# Reshaping a nanobody interface against a MacB-like periplasmic domain

The target was a MacB-like periplasmic core domain-containing protein from an Acidobacteriota bacterium.

Target sequence: MVVKANAQVIPMSFRDMISAADTIVVAETIDSRSEWVNTGTSRAIVTRVTFRVTNTLKGLDRILMPLEFLGGTVGDTRQEVSGVPKFYLGDRAVLFVSGERTASPIVGRMQGLFPINTGPDGSEYVTLHDQRAFSTTDQIGAPILVSPVAIPTMSLAAFQDAITQLTQ

Starting nanobody, numbered sequentially along its chain: QVQLVETGGGLVQPGGSLRLSCTASGFTFSKALMTWYRQAPGKQRELVAVINGRGTRTNYTDSVRGRFTISRDNTKNMVYLQMNSLKPEDTAVYYCNVFPDESWGQGTQVTVSS

Predicted structure:
């Protein structure tokens, strides 16, 4: 059975996401496991994802960061929850994480997930969670205008620097 | 040097299907964000679909969402665009590209008409 929670997502600015996050890290997914858990009078599928942290930009330094997400697949049962991101082994991203208990610990549902991509020259850059490109942090949470032929990117290094400047 | 070769275009009736292929070389394919663009005569090139290096995240322009599927085979260095329920508005030259590179192949023509 697929459960969908379709709610409109309120766009968050870069500054708002930094303020809302308890932890901001550069991380790689190294484990992902789904299981049934009891929720009082019923049960639900949760997915435990373990991230290896390669850089901490806000919050406590750590090597491993386990997080729990509502939904997933156990056997032939799949529960999908709208606005809860999925992670696959080897995925790298910058993650904005909140301590608030919701279906997902990622700030702004999926908005606090910034996948890391590699260009043909080997350089690393980030995109929005849905792979839309941006070149300045002012574009985060705003209507995104993307040039299809000449697209400056937000390098991973520049993105980390921008976060660090606002967490000082 | 980035090299991209698009194939699979052709003439098809409205409602028909085509599968485009792109062979890529000159970069580490399995890590690269790959895209399909299209350009109709007299119009700017527009993004159609995108897929990340691992194939786990995709996105589409609204006019093709639900009709087109981007996919990749990292063992063959190929990216694909499955185009279903084709409309005359889909008529264009289709290009694959490795984002954010600015070099382009010759593209492959897709024509949807009765």
């Amino acid at each position: 059975m697929v459960v969908k929670a379709n709610a409109q997502v309120i766009p968050m600015s870069f500054r708002d996401m930094i303020s809302a996050a308890d932890t901001i890290v550069v991380a790689e997914t190294i484990d992902s496991r789904s299981e049934w858990v009891n929720t009082g009078t019923s049960r639900a599928i949760v997915t435990r994802v373990t991230f290896r942290v390669t850089n901490t930009l806000k919050g406590l330094d750590r090597i491993l960061m386990p997080l729990e997400f509502l939904g997933g697949t156990v056997g032939d049962t799949r529960q999908e929850v709208s606005g809860v991101p999925k992670f696959y082994l080897g995925d790298r991203a910058v993650l904005f994480v909140s301590g608030e208990r919701t279906a997902s610990p990622i700030v702004g549902r999926m908005q606090g997930l910034f996948p890391i991509n590699t260009g043909p020259d080997g350089s690393e850059y980030v995109t929005l969670h849905d792979q839309r490109a941006f070149s300045t942090t002012d574009q985060i949470g705003a209507p995104i205008l993307v040039s299809p032929v000449a697209i400056p990117t937000m390098s991973l290094a520049a993105f980390q620097d921008a976060i660090t400047q606002l967490t000082q | 040097q980035v090299q991209l070769v698009e194939t699979g275009g052709g003439l098809v009736q409205p409602g028909g299907s085509l599968r485009l292929s792109c062979t890529a070389s000159g970069f580490t394919f399995s890590k690269a964000l790959m895209t399909w663009y299209r350009q109709a005569p007299g119009k700017q090139r527009e993004l159609v679909a995108v897929i990340n290096g691992r194939g786990t995240r995709t996105n589409y322009t609204d006019s093709v969402r639900g009709r087109f599927t981007i996919s990749r085979d990292n063992t063959k260095n190929m990216v694909y665009l499955q185009m279903n329920s084709l409309k005359p508005e889909d008529t264009a030259v289709y290009y694959c590209n490795v984002f954010p590179d600015e070099s382009w192949g010759q593209g492959t023509q897709v024509t949807v008409s009765s």

All structures, and all judgments of whether binding rose, fell or held, were computed rather than measured.

## The CDR loops around target Asn117 and Tyr125

In the first step, G53A/P100S, predicted binding was weaker than that of the starting design, which remained the template. Binder position 53 made no stable contact either way. In CDR3, Pro100 had rested against target Tyr125 and Thr153, whereas serine only grazed Ala150, Ile151 and Thr153. Neighbouring Phe99 of the binder lost its backbone hydrogen bond to Tyr125, suggesting that the loop sat differently in this variant.

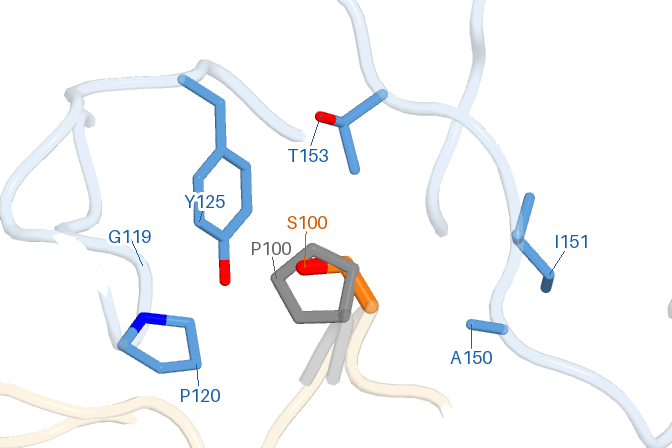
P100S near target Tyr125, Ile151 and Thr153, with the old side chain in gray, the new one in orange and target residues in blue. Only one of the repeated predictions is pictured each time, with dashes for its possible hydrogen bonds; a bond that most other predictions lack is treated as absent in the text.

F27H/L33Y/N52S/R57A seemed to diminish predicted affinity greatly and was discarded. The binder's Phe27 and Leu33 had lain against target Pro120 and Asn117, respectively, while Arg57 had formed a salt bridge with target Asp91 and a hydrogen bond to the Lys86 backbone. The variant could not be placed reliably, so its contacts were unknown, although losing the arginine was a plausible contributor.

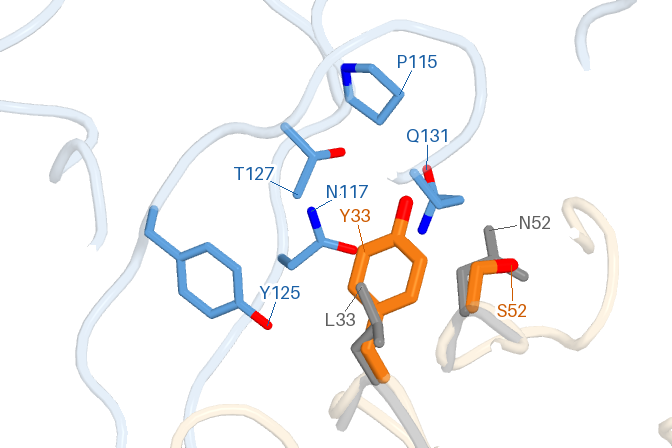
L33Y and N52S, with the variant laid onto the earlier design's pose, near target Asn117, Tyr125 and Gln131.

Modelled binding under L33Q/F99Q was improved, and this variant became the template. Gln33 met target Asn117 as leucine had. Phe99 had nestled among target Tyr125, Ala133, Ile151 and Thr153, but Gln99 only brushed that patch. These lighter contacts did not explain the gain.

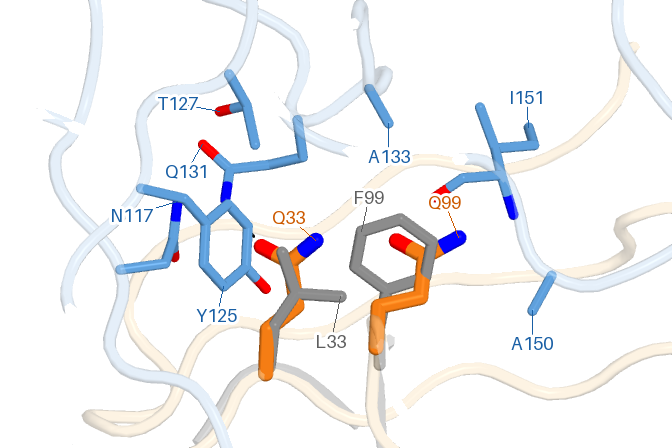
F99Q and L33Q near target Asn117, Tyr125, Ala133 and Ile151.

## CDR2 beside target Asp130 and Asp91

N59S/P100S sharply weakened predicted binding and was not kept. Ser59 reproduced the asparagine's hydrogen bond to the backbone of target Asp130. Ser100 again gave up proline's close fit against target Tyr125 and Thr153, and binder Val2 left target Pro120. Those losses may have mattered, but hardly accounted for so large a drop.

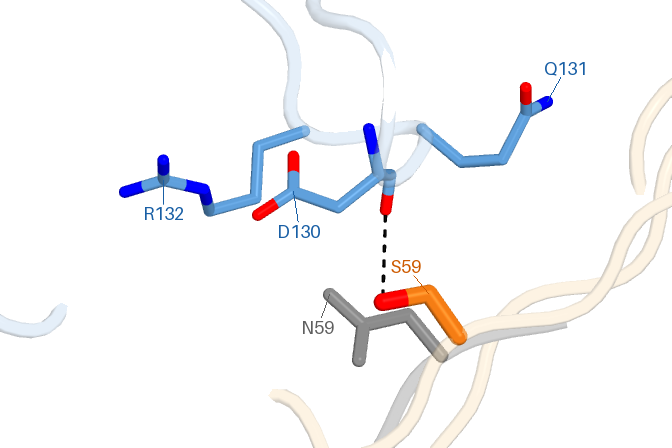
N59S beside target Asp130, Gln131 and Arg132.

For predicted binding, Q33V/R54K was beneficial, and both replacements entered the template. The compact Val33 stayed against target Asn117. Lys54 kept arginine's salt bridge to target Asp91 and hydrogen bond to the Leu89 backbone, with less surrounding packing. Elsewhere, binder Asn52 settled against target Gln131, and Gln99 now hydrogen-bonded to target Tyr125, so the benefit may have been indirect.

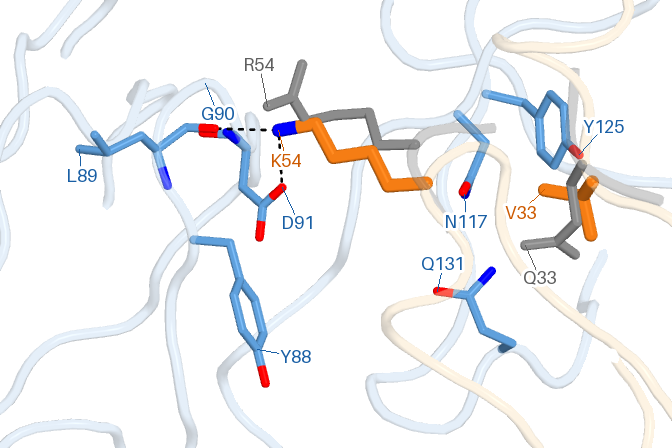
R54K and Q33V with target Leu89, Asp91 and Asn117.

The model suggested that N59R/P100V hindered recognition of the target, so the template stood. Arg59 exchanged a hydrogen bond to the backbone of target Asp130 for a salt bridge with its side chain, but also approached target Arg132, whose positive charge may have offset that attraction. Val100 retained proline's contacts and added target Pro120, while binder Arg57 slipped off target Pro115.

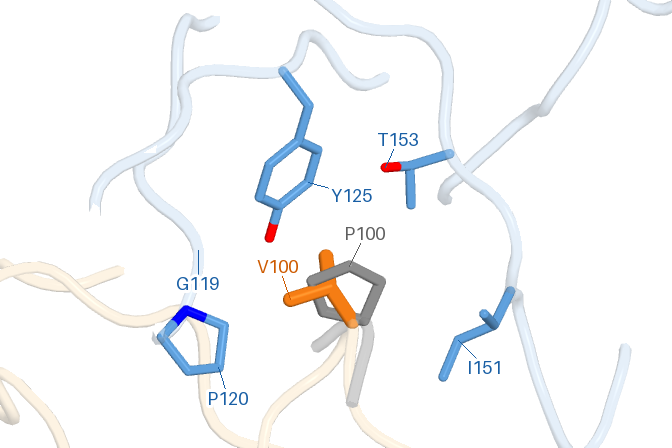
P100V near target Pro120, Tyr125 and Thr153.

## CDR1 and CDR3 along target Pro120 and Tyr125

The F27Y/T58L variant was predicted to bind more weakly than the template and was set aside. Phe27 had leaned on target Pro120, whereas tyrosine, larger by only a hydroxyl, found no lasting partner. Position 58 merely skimmed target Asp130 before and after, although adjacent binder Asn59 lost its hydrogen bond to that residue's backbone. Either replacement could have been responsible.

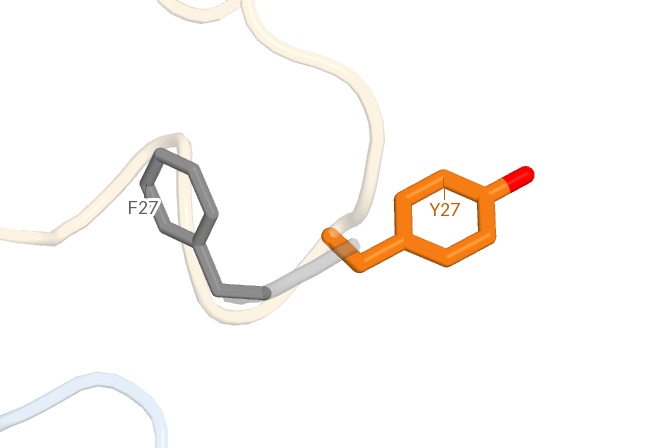
F27Y, with the old binder laid onto the new pose and no target residue close enough to draw.

T56L/Q99L appeared to diminish computed affinity and was dropped. Leu56 lay against target Tyr88 as threonine had. Leu99 still touched target Tyr125, but a hydrocarbon side chain cannot supply glutamine's hydrogen bond, which offered one likely reason. Binder Val2 also parted from target Pro120.

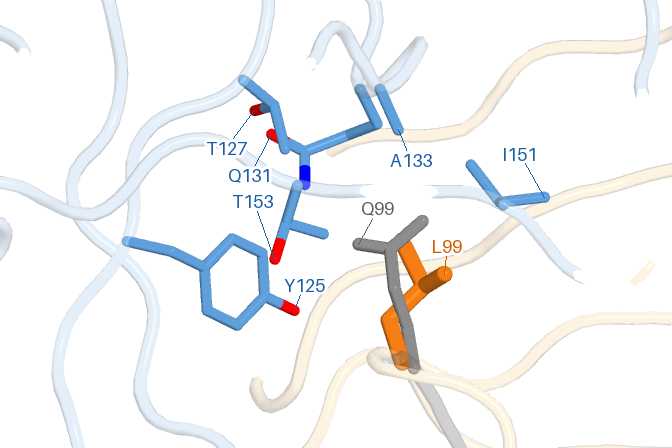
Q99L among target Tyr125, Gln131, Ala133 and Thr153.

Predicted binding under K31R/Q99F was severely impaired, leaving the template unchanged. Lysine and arginine at binder position 31 both scarcely reached target Thr118. Phe99 covered target Tyr125, Ala133 and Thr153 but gave up the hydrogen bond to Tyr125, suggesting that nonpolar contact was a poor substitute for the amide.

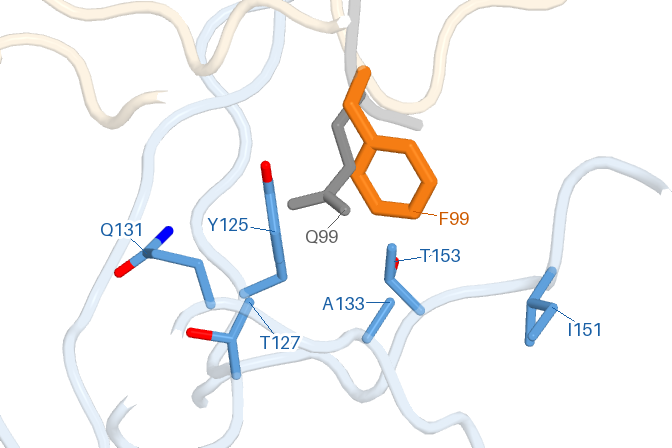
Q99F near target Tyr125, Ala133 and Thr153.

A32I/G53A/P100S/D101Y improved modelled binding and became the template. Where Ala32 had only grazed target Thr118, the larger isoleucine lay across Gly119 and Pro120. Ser100 traded proline's packing for a hydrogen bond to the backbone of target Ile151, and binder Gln99 gained one to the backbone of target Gln131. Ala53 and Tyr101 of the binder made little or no contact. G53A/P100S had fared poorly in the first step, so its effect probably depended on the surrounding residues or was outweighed here.

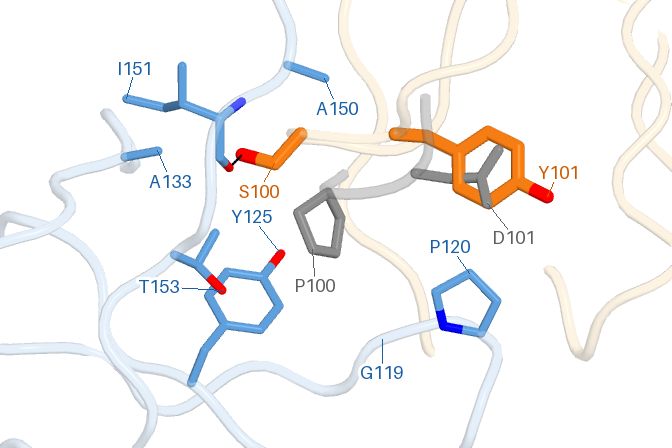
P100S and D101Y near target Pro120, Tyr125, Ala150 and Ile151.

## The target loops bearing Asp130 and Ile151

For expected binding, K31S/N59D was very harmful, and neither replacement was retained. Binder position 31 remained at the fringe, near target Thr118. Asn59 had hydrogen-bonded to target Asp130, whereas Asp59 put a negative charge next to that carboxylate. The repulsion plausibly outweighed a new salt bridge with target Arg132. With opposite charges so close together on the target, either charge at position 59 met both a partner and an opponent.

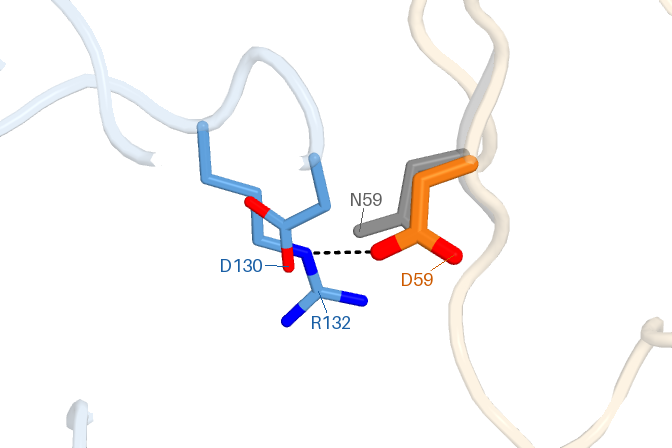
N59D with target Asp130 and Arg132.

The model suggested that N52S/S100G left recognition about the same, and the template was kept. Ser52 preserved asparagine's contact with target Gln131. Gly100 lost the hydrogen bond to target Ile151, while binder Gln44 and Arg45 gained contact with target Pro148, and binder Glu102 with target Val149. Either the serine's bond was dispensable or these additions compensated for it.

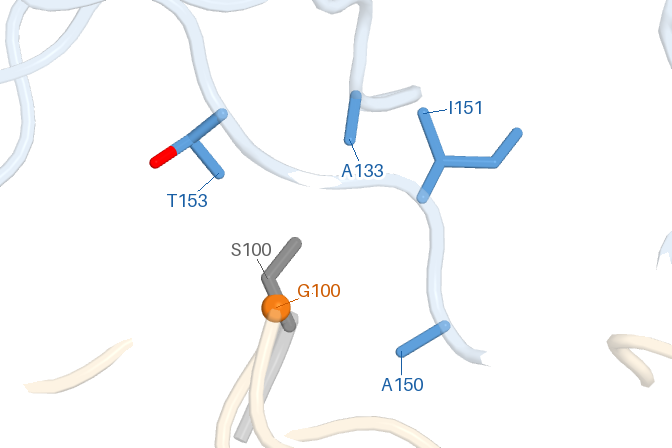
S100G near target Ala150, Ile151 and Thr153.

## CDR2 and CDR3 across target Asp91, Tyr125 and Gln131

With K54R/Q99F, predicted binding was far weaker than that of the template, which stayed in place. Arg54 maintained lysine's bonds to target Leu89 and Asp91 and also reached Tyr88. Phe99 spread over target Tyr125, Ala133, Ile151 and Thr153, but sacrificed glutamine's hydrogen bonds to Tyr125 and the Gln131 backbone. That polar loss seemed the likelier cause, though it was not isolated.

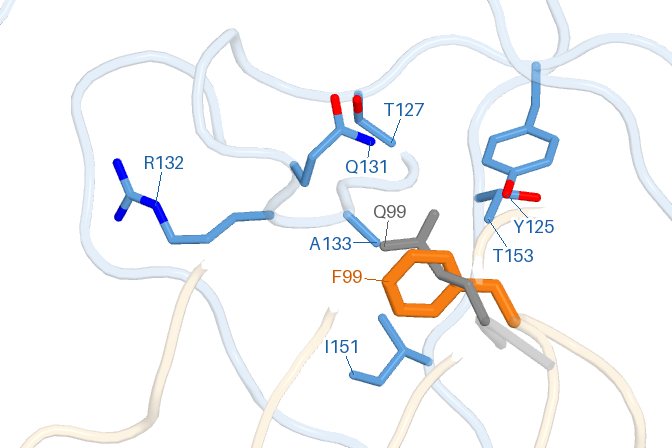
Q99F among target Tyr125, Gln131, Ala133, Ile151 and Thr153.

V33P/T56A/R57Y/Y101A seemed to lower predicted affinity and was not carried forward. Pro33 and Ala56 still met target Asn117 and Tyr88, respectively, and position 101 stayed peripheral. Tyr57 kept contact with target Gln131 but lost arginine's salt bridge to Asp91 and hydrogen bond to the Lys86 backbone. A neutral ring was probably a poor match for a site offering a carboxylate and a backbone carbonyl.

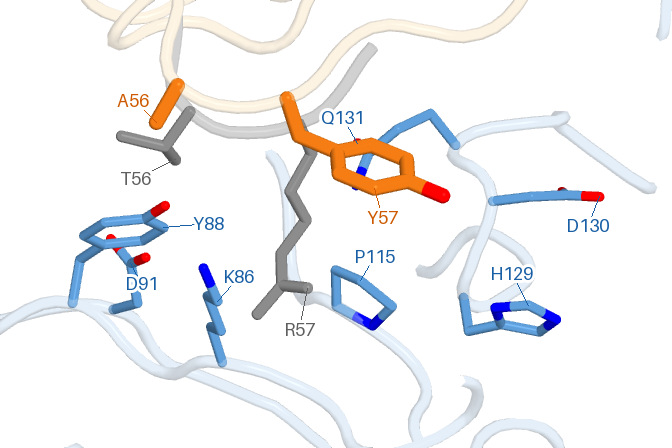
R57Y and T56A near target Lys86, Tyr88, Asp91 and Gln131.

Computed binding under V33F/T56R/N59D/S100N was greatly impaired, and the variant was discarded. In the template, these positions had engaged target Asn117, Tyr88, Asp130 and Ile151, respectively. No dependable arrangement of the new complex emerged, so contacts could not explain the result. Binder Asp59 might again have been repelled by target Asp130.

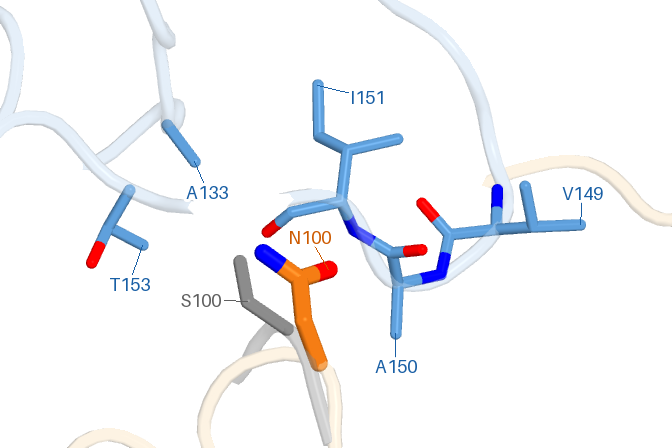
S100N, with the variant laid onto the earlier design's pose, near target Ala150, Ile151 and Thr153.

I32V/V33L/K54R/Q99F weakened predicted binding, so the template held. Val32 and Leu33 preserved the contacts with target Gly119, Pro120 and Asn117. This time Arg54 rested on target Gly90 without lysine's bonds to Leu89 and Asp91, and Phe99 again replaced hydrogen bonding with nonpolar contact. Binder Ser100 formed new hydrogen bonds with target Thr153 and the Ile151 backbone, apparently too little to compensate.

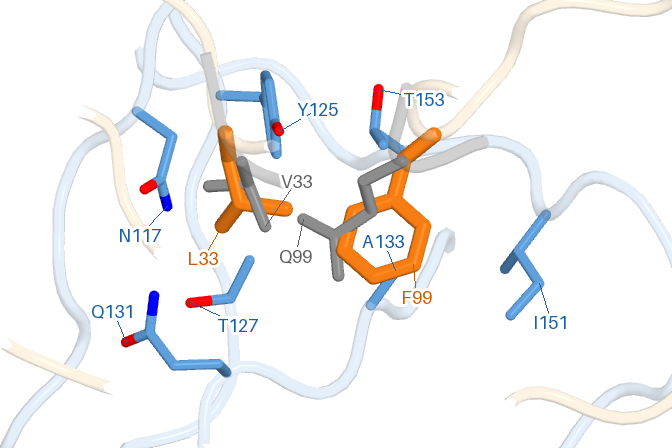
Q99F and V33L near target Asn117, Tyr125, Gln131 and Ile151.

For modelled binding, I32V/R57P was highly detrimental, and it was not adopted. Val32 withdrew from target Gly119 and Pro120, and Pro57 held none of arginine's contacts with target Lys86, Asp91 and Gln131. Binder Asn59 and Ser100 also lost their hydrogen bonds to the target. Proline both removes the charge and constrains the backbone, which may have spread the disturbance.

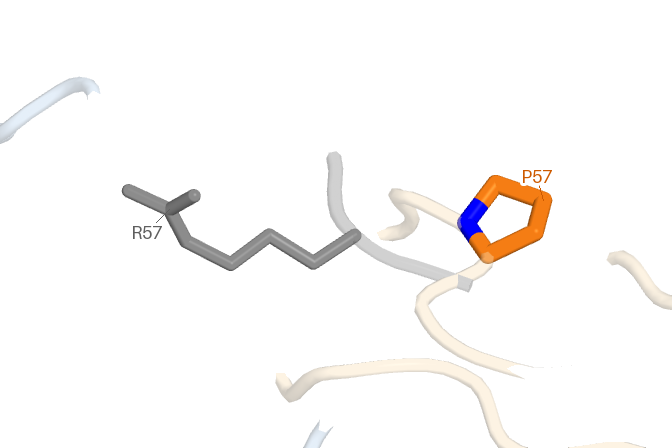
R57P, with the old binder laid onto the new pose and no target residue close enough to draw.

## The whole interface

The best design was the template formed in the tenth step. It carried A32I/L33V/G53A/R54K/F99Q/P100S/D101Y, had a confidently modelled interface and was predicted to bind far better than the starting nanobody.

Final sequence: QVQLVETGGGLVQPGGSLRLSCTASGFTFSKIVMTWYRQAPGKQRELVAVINAKGTRTNYTDSVRGRFTISRDNTKNMVYLQMNSLKPEDTAVYYCNVQSYESWGQGTQVTVSS

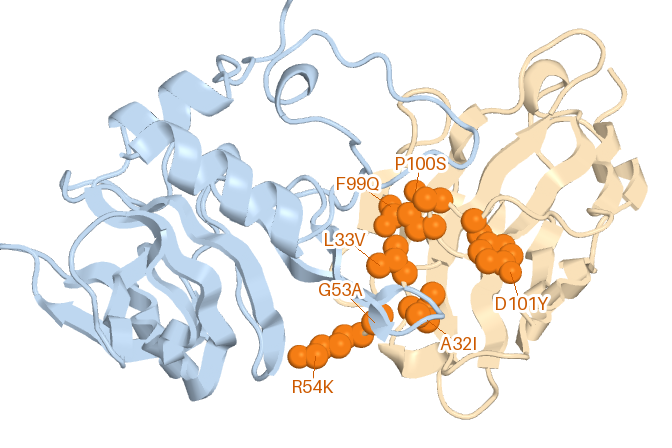
The final complex, with the target in pale blue, the binder in pale orange and side chains that differ from the start as orange spheres.

Because replacements always came in groups, the preferences at single positions remained inferences. In CDR2, the predictions favored positive side chains, Lys54 and especially Arg57, paired with target Asp91 and the nearby backbone. They also favored neutral Asn59 beside target Asp130 and Arg132. In CDR3 they favored Gln99, whose amide could hydrogen-bond to target Tyr125 and the Gln131 backbone.

Around these polar anchors, the preferred binder placed aliphatic Ile32 over target Gly119 and Pro120, compact Val33 against target Asn117, and Thr56 against target Tyr88. Its unvaried Val2 and Val98 met target Pro120, Tyr37 met target Pro148, and Val50 met target Gln131. Binder positions 53 and 101 offered little direct contact, and the choice at 100 appeared to depend on context.

The predictions argued against removing the binder's Arg57, placing either charge at 59, or putting leucine or phenylalanine at 99. On this surface, they generally favored well-placed hydrogen bonds and unopposed salt bridges over extra nonpolar contact gained at their expense.